The starting design is a 94-residue minibinder set against an ABC transporter-like protein from Burkholderia.

Target sequence: MELRGVGRRYGALDALAGLDLTIRAGETLGLIGPNGSGKSTTLGIVAGTLRPSAGSIRIDGADVTREPAWRRVAHGIAWTWQQPRVFTRLTVEANLAAGGRAAADAALAFAGLAHRRRALAATLTFSERRRLELARALTTRPRVLLVDEPASGLDEAEIAELRTRLAELRARGVAIVVVEHRIGFVAALAERIVVLENGRVLTEGTPSRVLADPAVQRAWLGGSAPSEPSAAPATPNETNASGTGPGARA

Starting design: QGYKVLSVIMLNEDNKEVSSKELSDLLVQAINSEDNKEVDELAKKIGKIQKVDKFEIQMALGETKLILKRAAKGITAIPVILGDKEYMLVIVTQ

The two are predicted to dock like this:
Amino acid sequence: MELRGVGRRYGALDALAGLDLTIRAGETLGLIGPNGSGKSTTLGIVAGTLRPSAGSIRIDGADVTREPAWRRVAHGIAWTWQQPRVFTRLTVEANLAAGGRAAADAALAFAGLAHRRRALAATLTFSERRRLELARALTTRPRVLLVDEPASGLDEAEIAELRTRLAELRARGVAIVVVEHRIGFVAALAERIVVLENGRVLTEGTPSRVLADPAVQRAWLGGSAPSEPSAAPATPNETNASGTGPGARA
Amino acid sequence: QGYKVLSVIMLNEDNKEVSSKELSDLLVQAINSEDNKEVDELAKKIGKIQKVDKFEIQMALGETKLILKRAAKGITAIPVILGDKEYMLVIVTQ
């Protein structure tokens, strides 16, 4: 997936100002920045819940720039919500049935829930529900999976499990975009990090390179505490983009 | 497009119909349509009835359309979540 010169204006405000972004098959990309940086606007533009004011978007050479969210699903965009969405009154296997039996069996194996296949989804832990939600997203055979703050509410063991699930998606050639507000969370999940500031790319690279970047250190030291959580760790990712898609707090 | 939807009803978590005739007709039109502008307007109307954002409706329509393209013709039951509520769409196709 490729974003070229993507802009989004709200009157005189540029929420994005010529964003160039490549999202590669088999890669987990972390997207991080403070509120107002353009994270949610970028996610909304990829999901088709927001229309770019300038630039273009391509998925495997197809121009999807002007396509709405329902057509983005057909082009292989899938997403998860901050709160896992599963059918609590259905069994684990029934949650996965919409893609057909073969797809359901593959998705059960992916989630590591084959031993729970006949359990009601209401009996799952939060981490198991997250894995089931990810497995449900696979039944559409996505090319790009958008994951909004997946580490929120998880402990270290659960984050390690999530990383394992994301690695299995990558091995299948799925491109993954993880949006986080805390650099420690994105560094645990992503192979490449893009840092946004004021609607532009501040820096990008491996987690270690990004963490060492003086511009990132100044941004986080200049009044941010990236090593310490704020008083409101579940801060909404809403910026100037007020959409309600996956990246807009669906 | 590979199917034609004849009817849609929406069941709640207790398998009771909660779709009005208006909602059922809008769902039939939205699932059958391939016109971006028409689907956008229908998603707004459905979203107003269901008290959810139109983009959540568009996502559910996109997934429903994909499932129906792969399904045998006849009756298909598709679970959907709209807002914080779980539903079953019962869809008749030819």

The binder's third helix lies across the target, with Gln58 and Lys65 against target Trp70, Met59 against target Trp79 and Trp81, and Glu63 against target Thr140. On one flank, binder Glu34 and Asn36 hold target Arg71. On the other, binder Pro79, Ile81 and Glu86, all on strands, gather around target Phe87, while binder Glu13 pairs with target Arg89.

All structures here are predictions, and each effect comes from comparing modelled interfaces, with nothing measured. Every step substitutes residues of the binder, starting from the running best.

The first step, Asp14Ala/Gly62Tyr, gives a large predicted loss. The variant cannot be placed reliably on the target. Binder Gly62 sits close to target Trp70 and Val73, where a tyrosine ring may not fit, although the accompanying substitution near target Arg89 could also contribute.

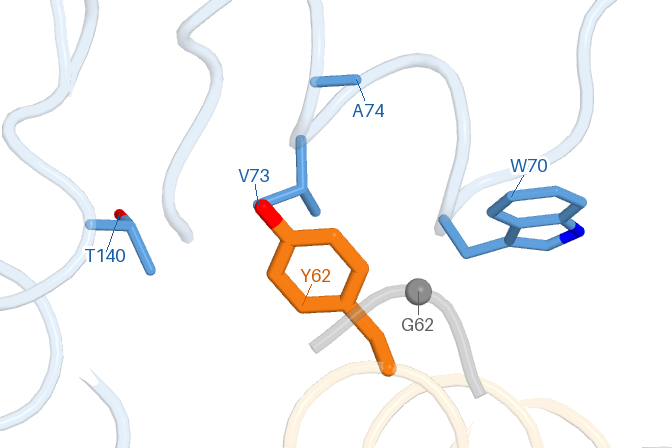
Gly62Tyr near target Trp70, Val73, Ala74 and Thr140, with the old side chain gray, the new one orange and target residues blue. Here and below, any dashes link polar atoms that lie close in one sampled model; the text goes by what most predictions agree on, which may be fewer bonds.

Ile67Leu/Val80Phe leaves the prediction about level. Leucine rests on target Ala98 as its isomer did, and the larger ring at binder position 80 still only grazes target Phe87. The starting design stays.

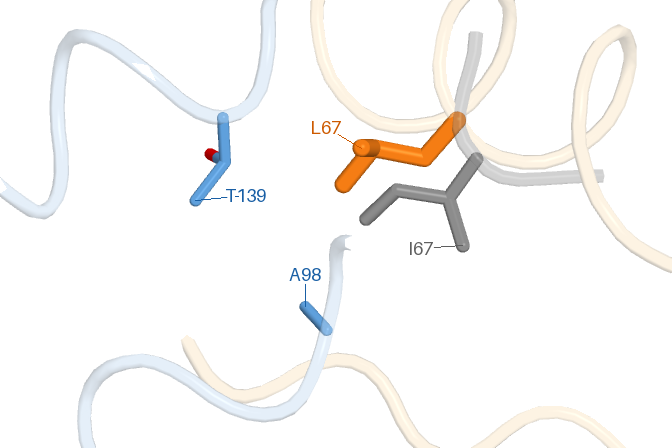
Ile67Leu beside target Ala98 and Thr139.

Ser33Met/Gln58Glu/Gly62Gln underperforms badly in silico. No dependable pose emerges. Binder Gln58 had hydrogen-bonded to the backbone of target Ala69, and glutamate lacks its amide donor. The other two substitutions add bulk beside target Trp70, so several causes are plausible.

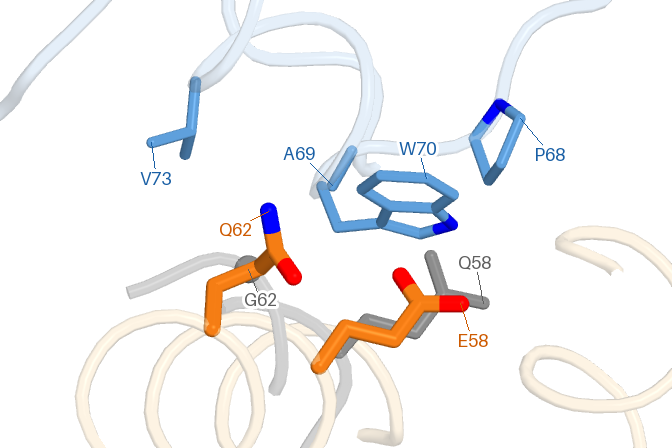
Gln58Glu and Gly62Gln with target Pro68, Ala69, Trp70 and Val73.

With Phe55His/Ile81Leu there is no appreciable predicted change. Histidine keeps a flat ring against target Thr49 and adds a hydrogen bond to its backbone. Leucine retains target Arg85 and Phe87 but lets go of Val86. Both may be tolerated, or their effects may cancel.

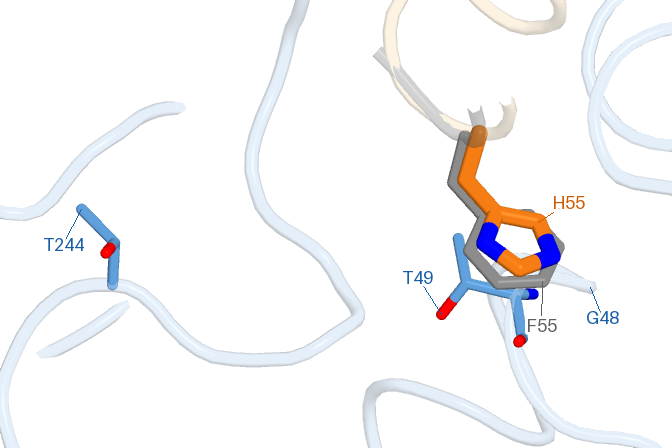
Phe55His near target Gly48, Thr49 and Thr244.

Glu34Gln/Pro79Trp brings a steep predicted loss. Glutamine keeps the backbone hydrogen bond to target Arg71 but gives up the salt bridge and the packing on target Trp70. Tryptophan meets the same target residues as proline, Phe87 and Leu90. The missing charge is a likely cost, though replacing proline may also disturb the strand.

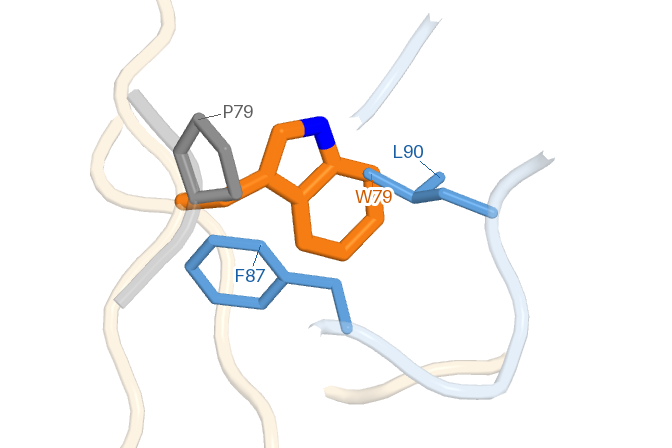
Pro79Trp against target Phe87 and Leu90.

Asp14Trp/Glu86Gln outperforms the starting design in silico and becomes the running best. Where aspartate only brushed target Arg89, tryptophan packs against it, a pairing that suits an aromatic ring and a flat cation. Glutamine preserves the contacts with target Phe87 and Thr88 and, being able to donate, adds a hydrogen bond to the backbone of target Val86. Either or both could account for the gain.

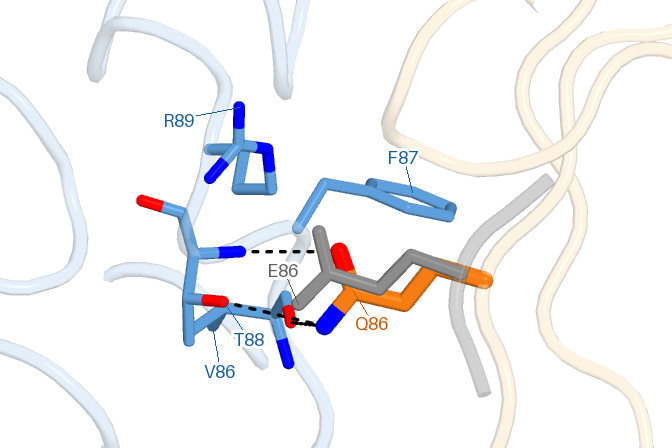
Glu86Gln alongside target Val86, Phe87, Thr88 and Arg89.

A predicted loss follows Ile81Lys/Gly83Asp/Gln86Met. Lysine leaves target Val86 and Phe87 and brings a positive charge near target Arg85. The backbone hydrogen bond from binder position 83 to that arginine goes, as do those made by Gln86. Binder Glu56 and Glu13 also lose their hold on target Arg85 and Arg89. New packing by binder Met86 and Met88 apparently cannot replace this polar network.

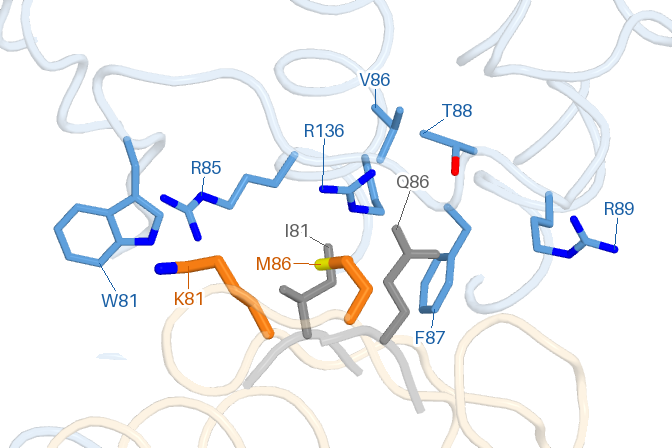
Gln86Met and Ile81Lys among target Trp81, Arg85, Val86, Phe87, Thr88, Arg89 and Arg136.

Asn36Trp/Phe55Tyr falls far below the running best in silico. Its position on the target is uncertain. Binder Asn36 had fitted against target Pro68 and hydrogen-bonded to target Arg71, a role that bulky tryptophan may be unable to fill. The added hydroxyl at position 55 is the milder chemical change.

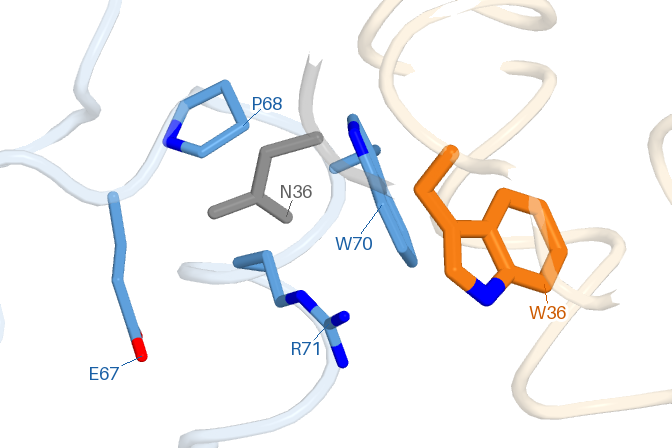
Asn36Trp, laid onto the earlier design's pose, with target Glu67, Pro68, Trp70 and Arg71.

For Glu13Lys/Val39Ala/Gln86His, the predicted loss is large. The complex again has no trustworthy arrangement. Lysine reverses the charge facing target Arg89, alanine shortens a side chain that rested on target Trp70, and histidine may not reproduce glutamine's hydrogen bonds. Their shares cannot be separated.

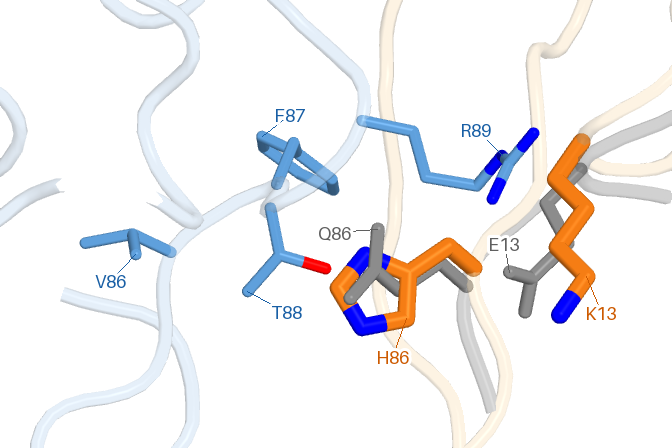
Gln86His and Glu13Lys near target Val86, Phe87, Thr88 and Arg89.

Phe55Leu/Glu63Asp underperforms by a wide margin in silico. Leucine still touches target Thr49, but the shorter aspartate no longer packs on target Thr140. Binder Leu66 also comes away from target Val73, Ala74 and Thr140. A carboxylate held closer to the helix may suit this fairly nonpolar patch poorly, and losing the ring at position 55 may matter too.

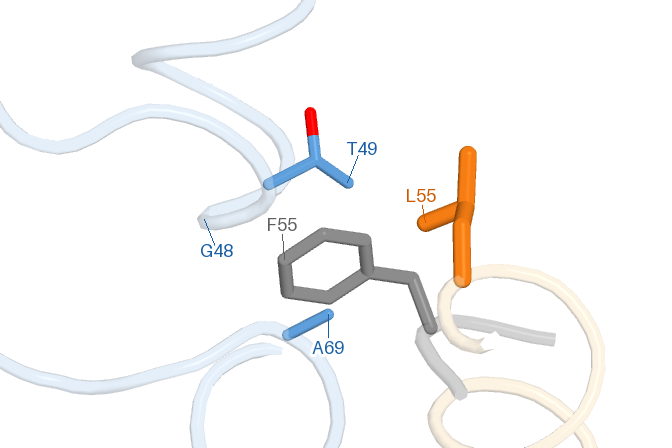
Phe55Leu beside target Gly48, Thr49 and Ala69.

Glu63Ile/Ile67Leu yields a predicted gain, and both substitutions are carried forward. Isoleucine covers target Thr140 without a charge, and leucine now packs on target Thr139, although binder Leu66 loses target Val73 and Ala74. Ile67Leu appeared earlier in a neutral pair, which hints that the nonpolar residue at position 63 matters more, without isolating it.

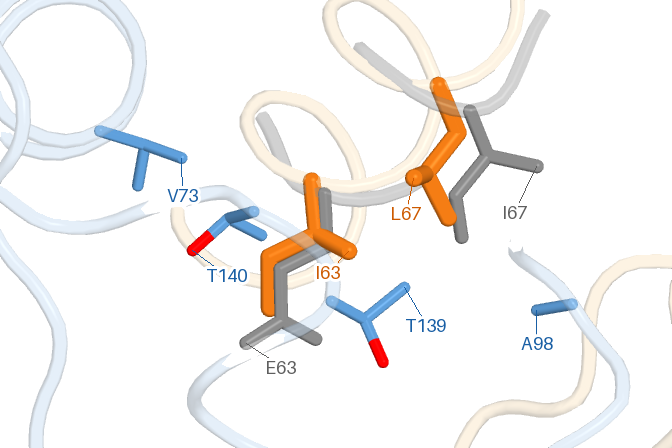
Glu63Ile and Ile67Leu with target Val73, Ala98, Thr139 and Thr140.

Asn36Asp/Phe55Leu/Ile63Val produces a heavy predicted loss. Much of the contact pattern looks favorable: aspartate forms a salt bridge with target Arg71, and binder Val63 and Leu66 both reach target Val73. However, binder Gln58 loses its hydrogen bond to target Ala69. The contacts explain the drop poorly, though this is the second large loss involving Phe55Leu.

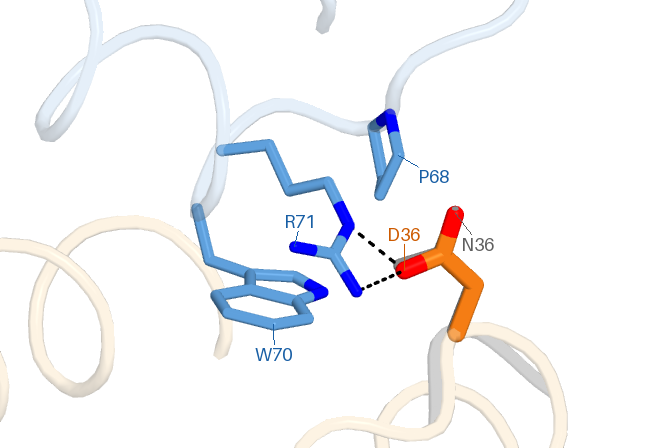
Asn36Asp next to target Pro68, Trp70 and Arg71.

Ala77Lys/Val80Ala/Val92Glu outperforms the running best in silico and replaces it. Lysine only skims target Ala98, alanine remains at the fringe of target Phe87, and glutamate makes no lasting contact. Binder Gln86 even loses its hydrogen bond to target Val86. The contacts do not account for this gain, which may arise within the binder's own fold.

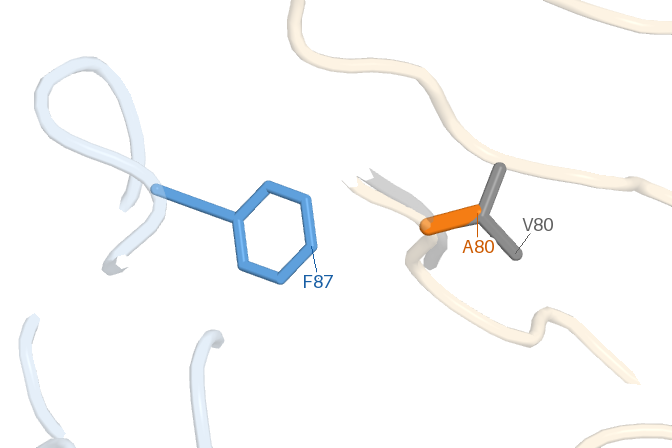
Val80Ala near target Phe87.

Gly2Ser/Met10Leu is neutral in silico. Neither position makes a persistent contact with the target before or after, which fits the lack of effect.

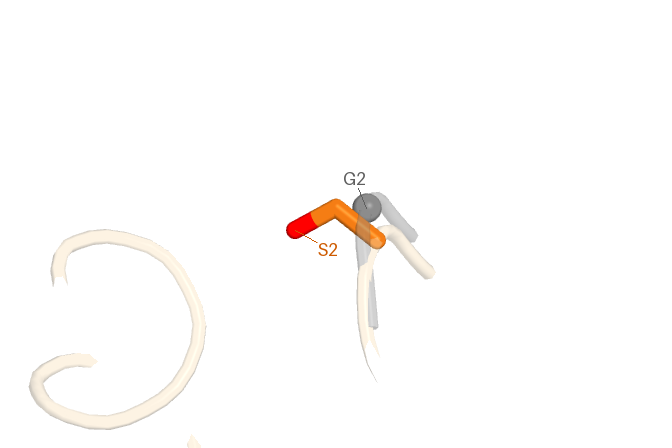
Gly2Ser, with no target residue close enough to be drawn.

Arg70Leu/Pro79Phe registers a predicted loss. Leucine removes a like-charge approach to target Arg141, but also the packing on that residue and the hydrogen bonds to the backbone of target Thr139 and Thr140. Phenylalanine keeps target Phe87 and adds Leu90. The arginine's bonds may be worth more than the repulsion costs, although proline is again replaced in the same step.

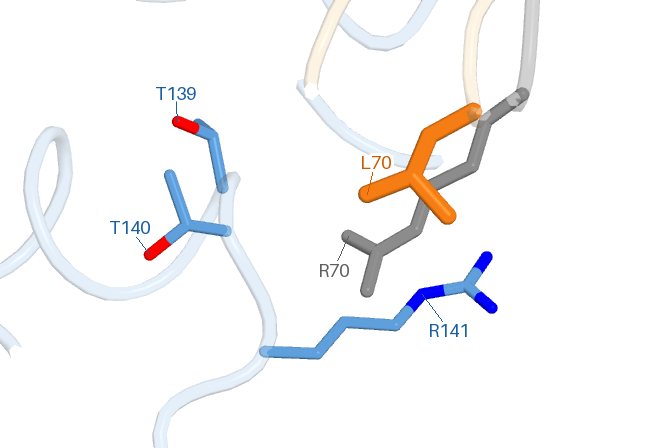
Arg70Leu with target Thr139, Thr140 and Arg141.

Phe55Tyr/Ala80Val performs about as well as the running best in silico, and is not adopted. Tyrosine lies on target Thr49 as phenylalanine did. Binder Gln86 regains its bond to target Val86, while binder Leu67 loses target Thr139. The apparent tolerance of tyrosine points toward Asn36Trp as the cause of that earlier pair's loss.

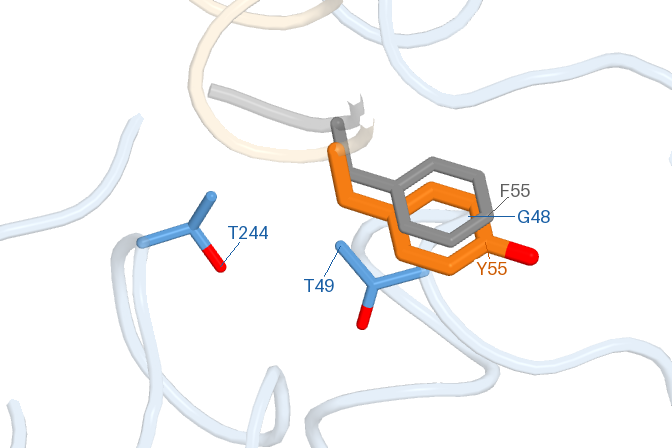
Phe55Tyr near target Gly48, Thr49 and Thr244.

Gly62Ala/Pro79Glu ends in a severe predicted loss. No convincing pose is found. Even a methyl group may crowd target Trp70 and Val73, while glutamate puts a charge where proline lay on target Phe87. Either could be responsible.

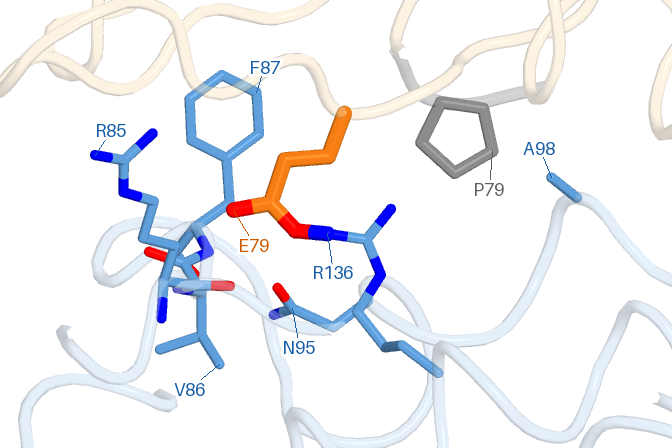
Pro79Glu amid target Arg85, Val86, Phe87, Asn95, Ala98 and Arg136.

The overall best design carries Asp14Trp/Glu63Ile/Ile67Leu/Ala77Lys/Val80Ala/Glu86Gln/Val92Glu. It far outperforms the start in silico, and its interface is predicted with confidence.

Final design: QGYKVLSVIMLNEWNKEVSSKELSDLLVQAINSEDNKEVDELAKKIGKIQKVDKFEIQMALGITKLLLKRAAKGITKIPAILGDKQYMLVIETQ

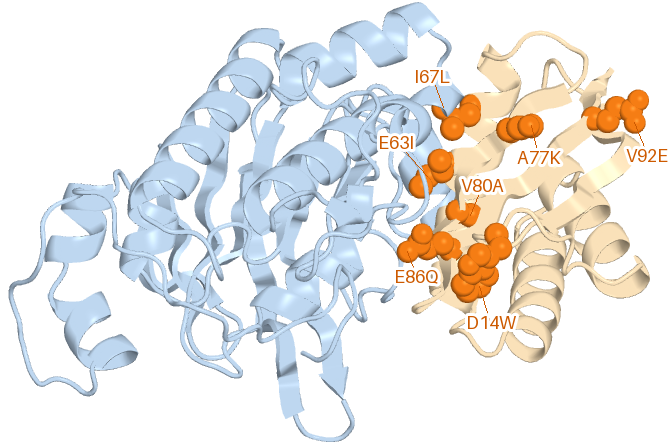
The whole final complex, with the target pale blue, the binder pale orange and side chains that differ from the start as orange spheres.

The predictions favor a binder helix that lies close to target Trp70 and Val73, though each preference is inferred from grouped substitutions. On that helix they favor glycine at position 62, a ring at 55 against target Thr49, and nonpolar Ile63 and Leu67 over target Thr140 and Thr139. Binder Gln58 and Arg70 supply hydrogen bonds to the target backbone, while binder Met59 covers target Trp79 and Trp81.

Around the helix, the target's arginines are best met in these models by binder Glu34 and Asn36 at Arg71, Glu56 at Arg85, and Glu13 and Trp14 at Arg89. Target Phe87 is served by binder Pro79 and an aliphatic residue at 81, with Gln86 bonding to target Thr88. The predictions argue against any side chain at 62, leucine at 55, replacing Pro79 or Asn36, placing lysine near target Arg85 or Arg89, and trading the hydrogen bonds of Arg70 or Gln86 for nonpolar contact alone.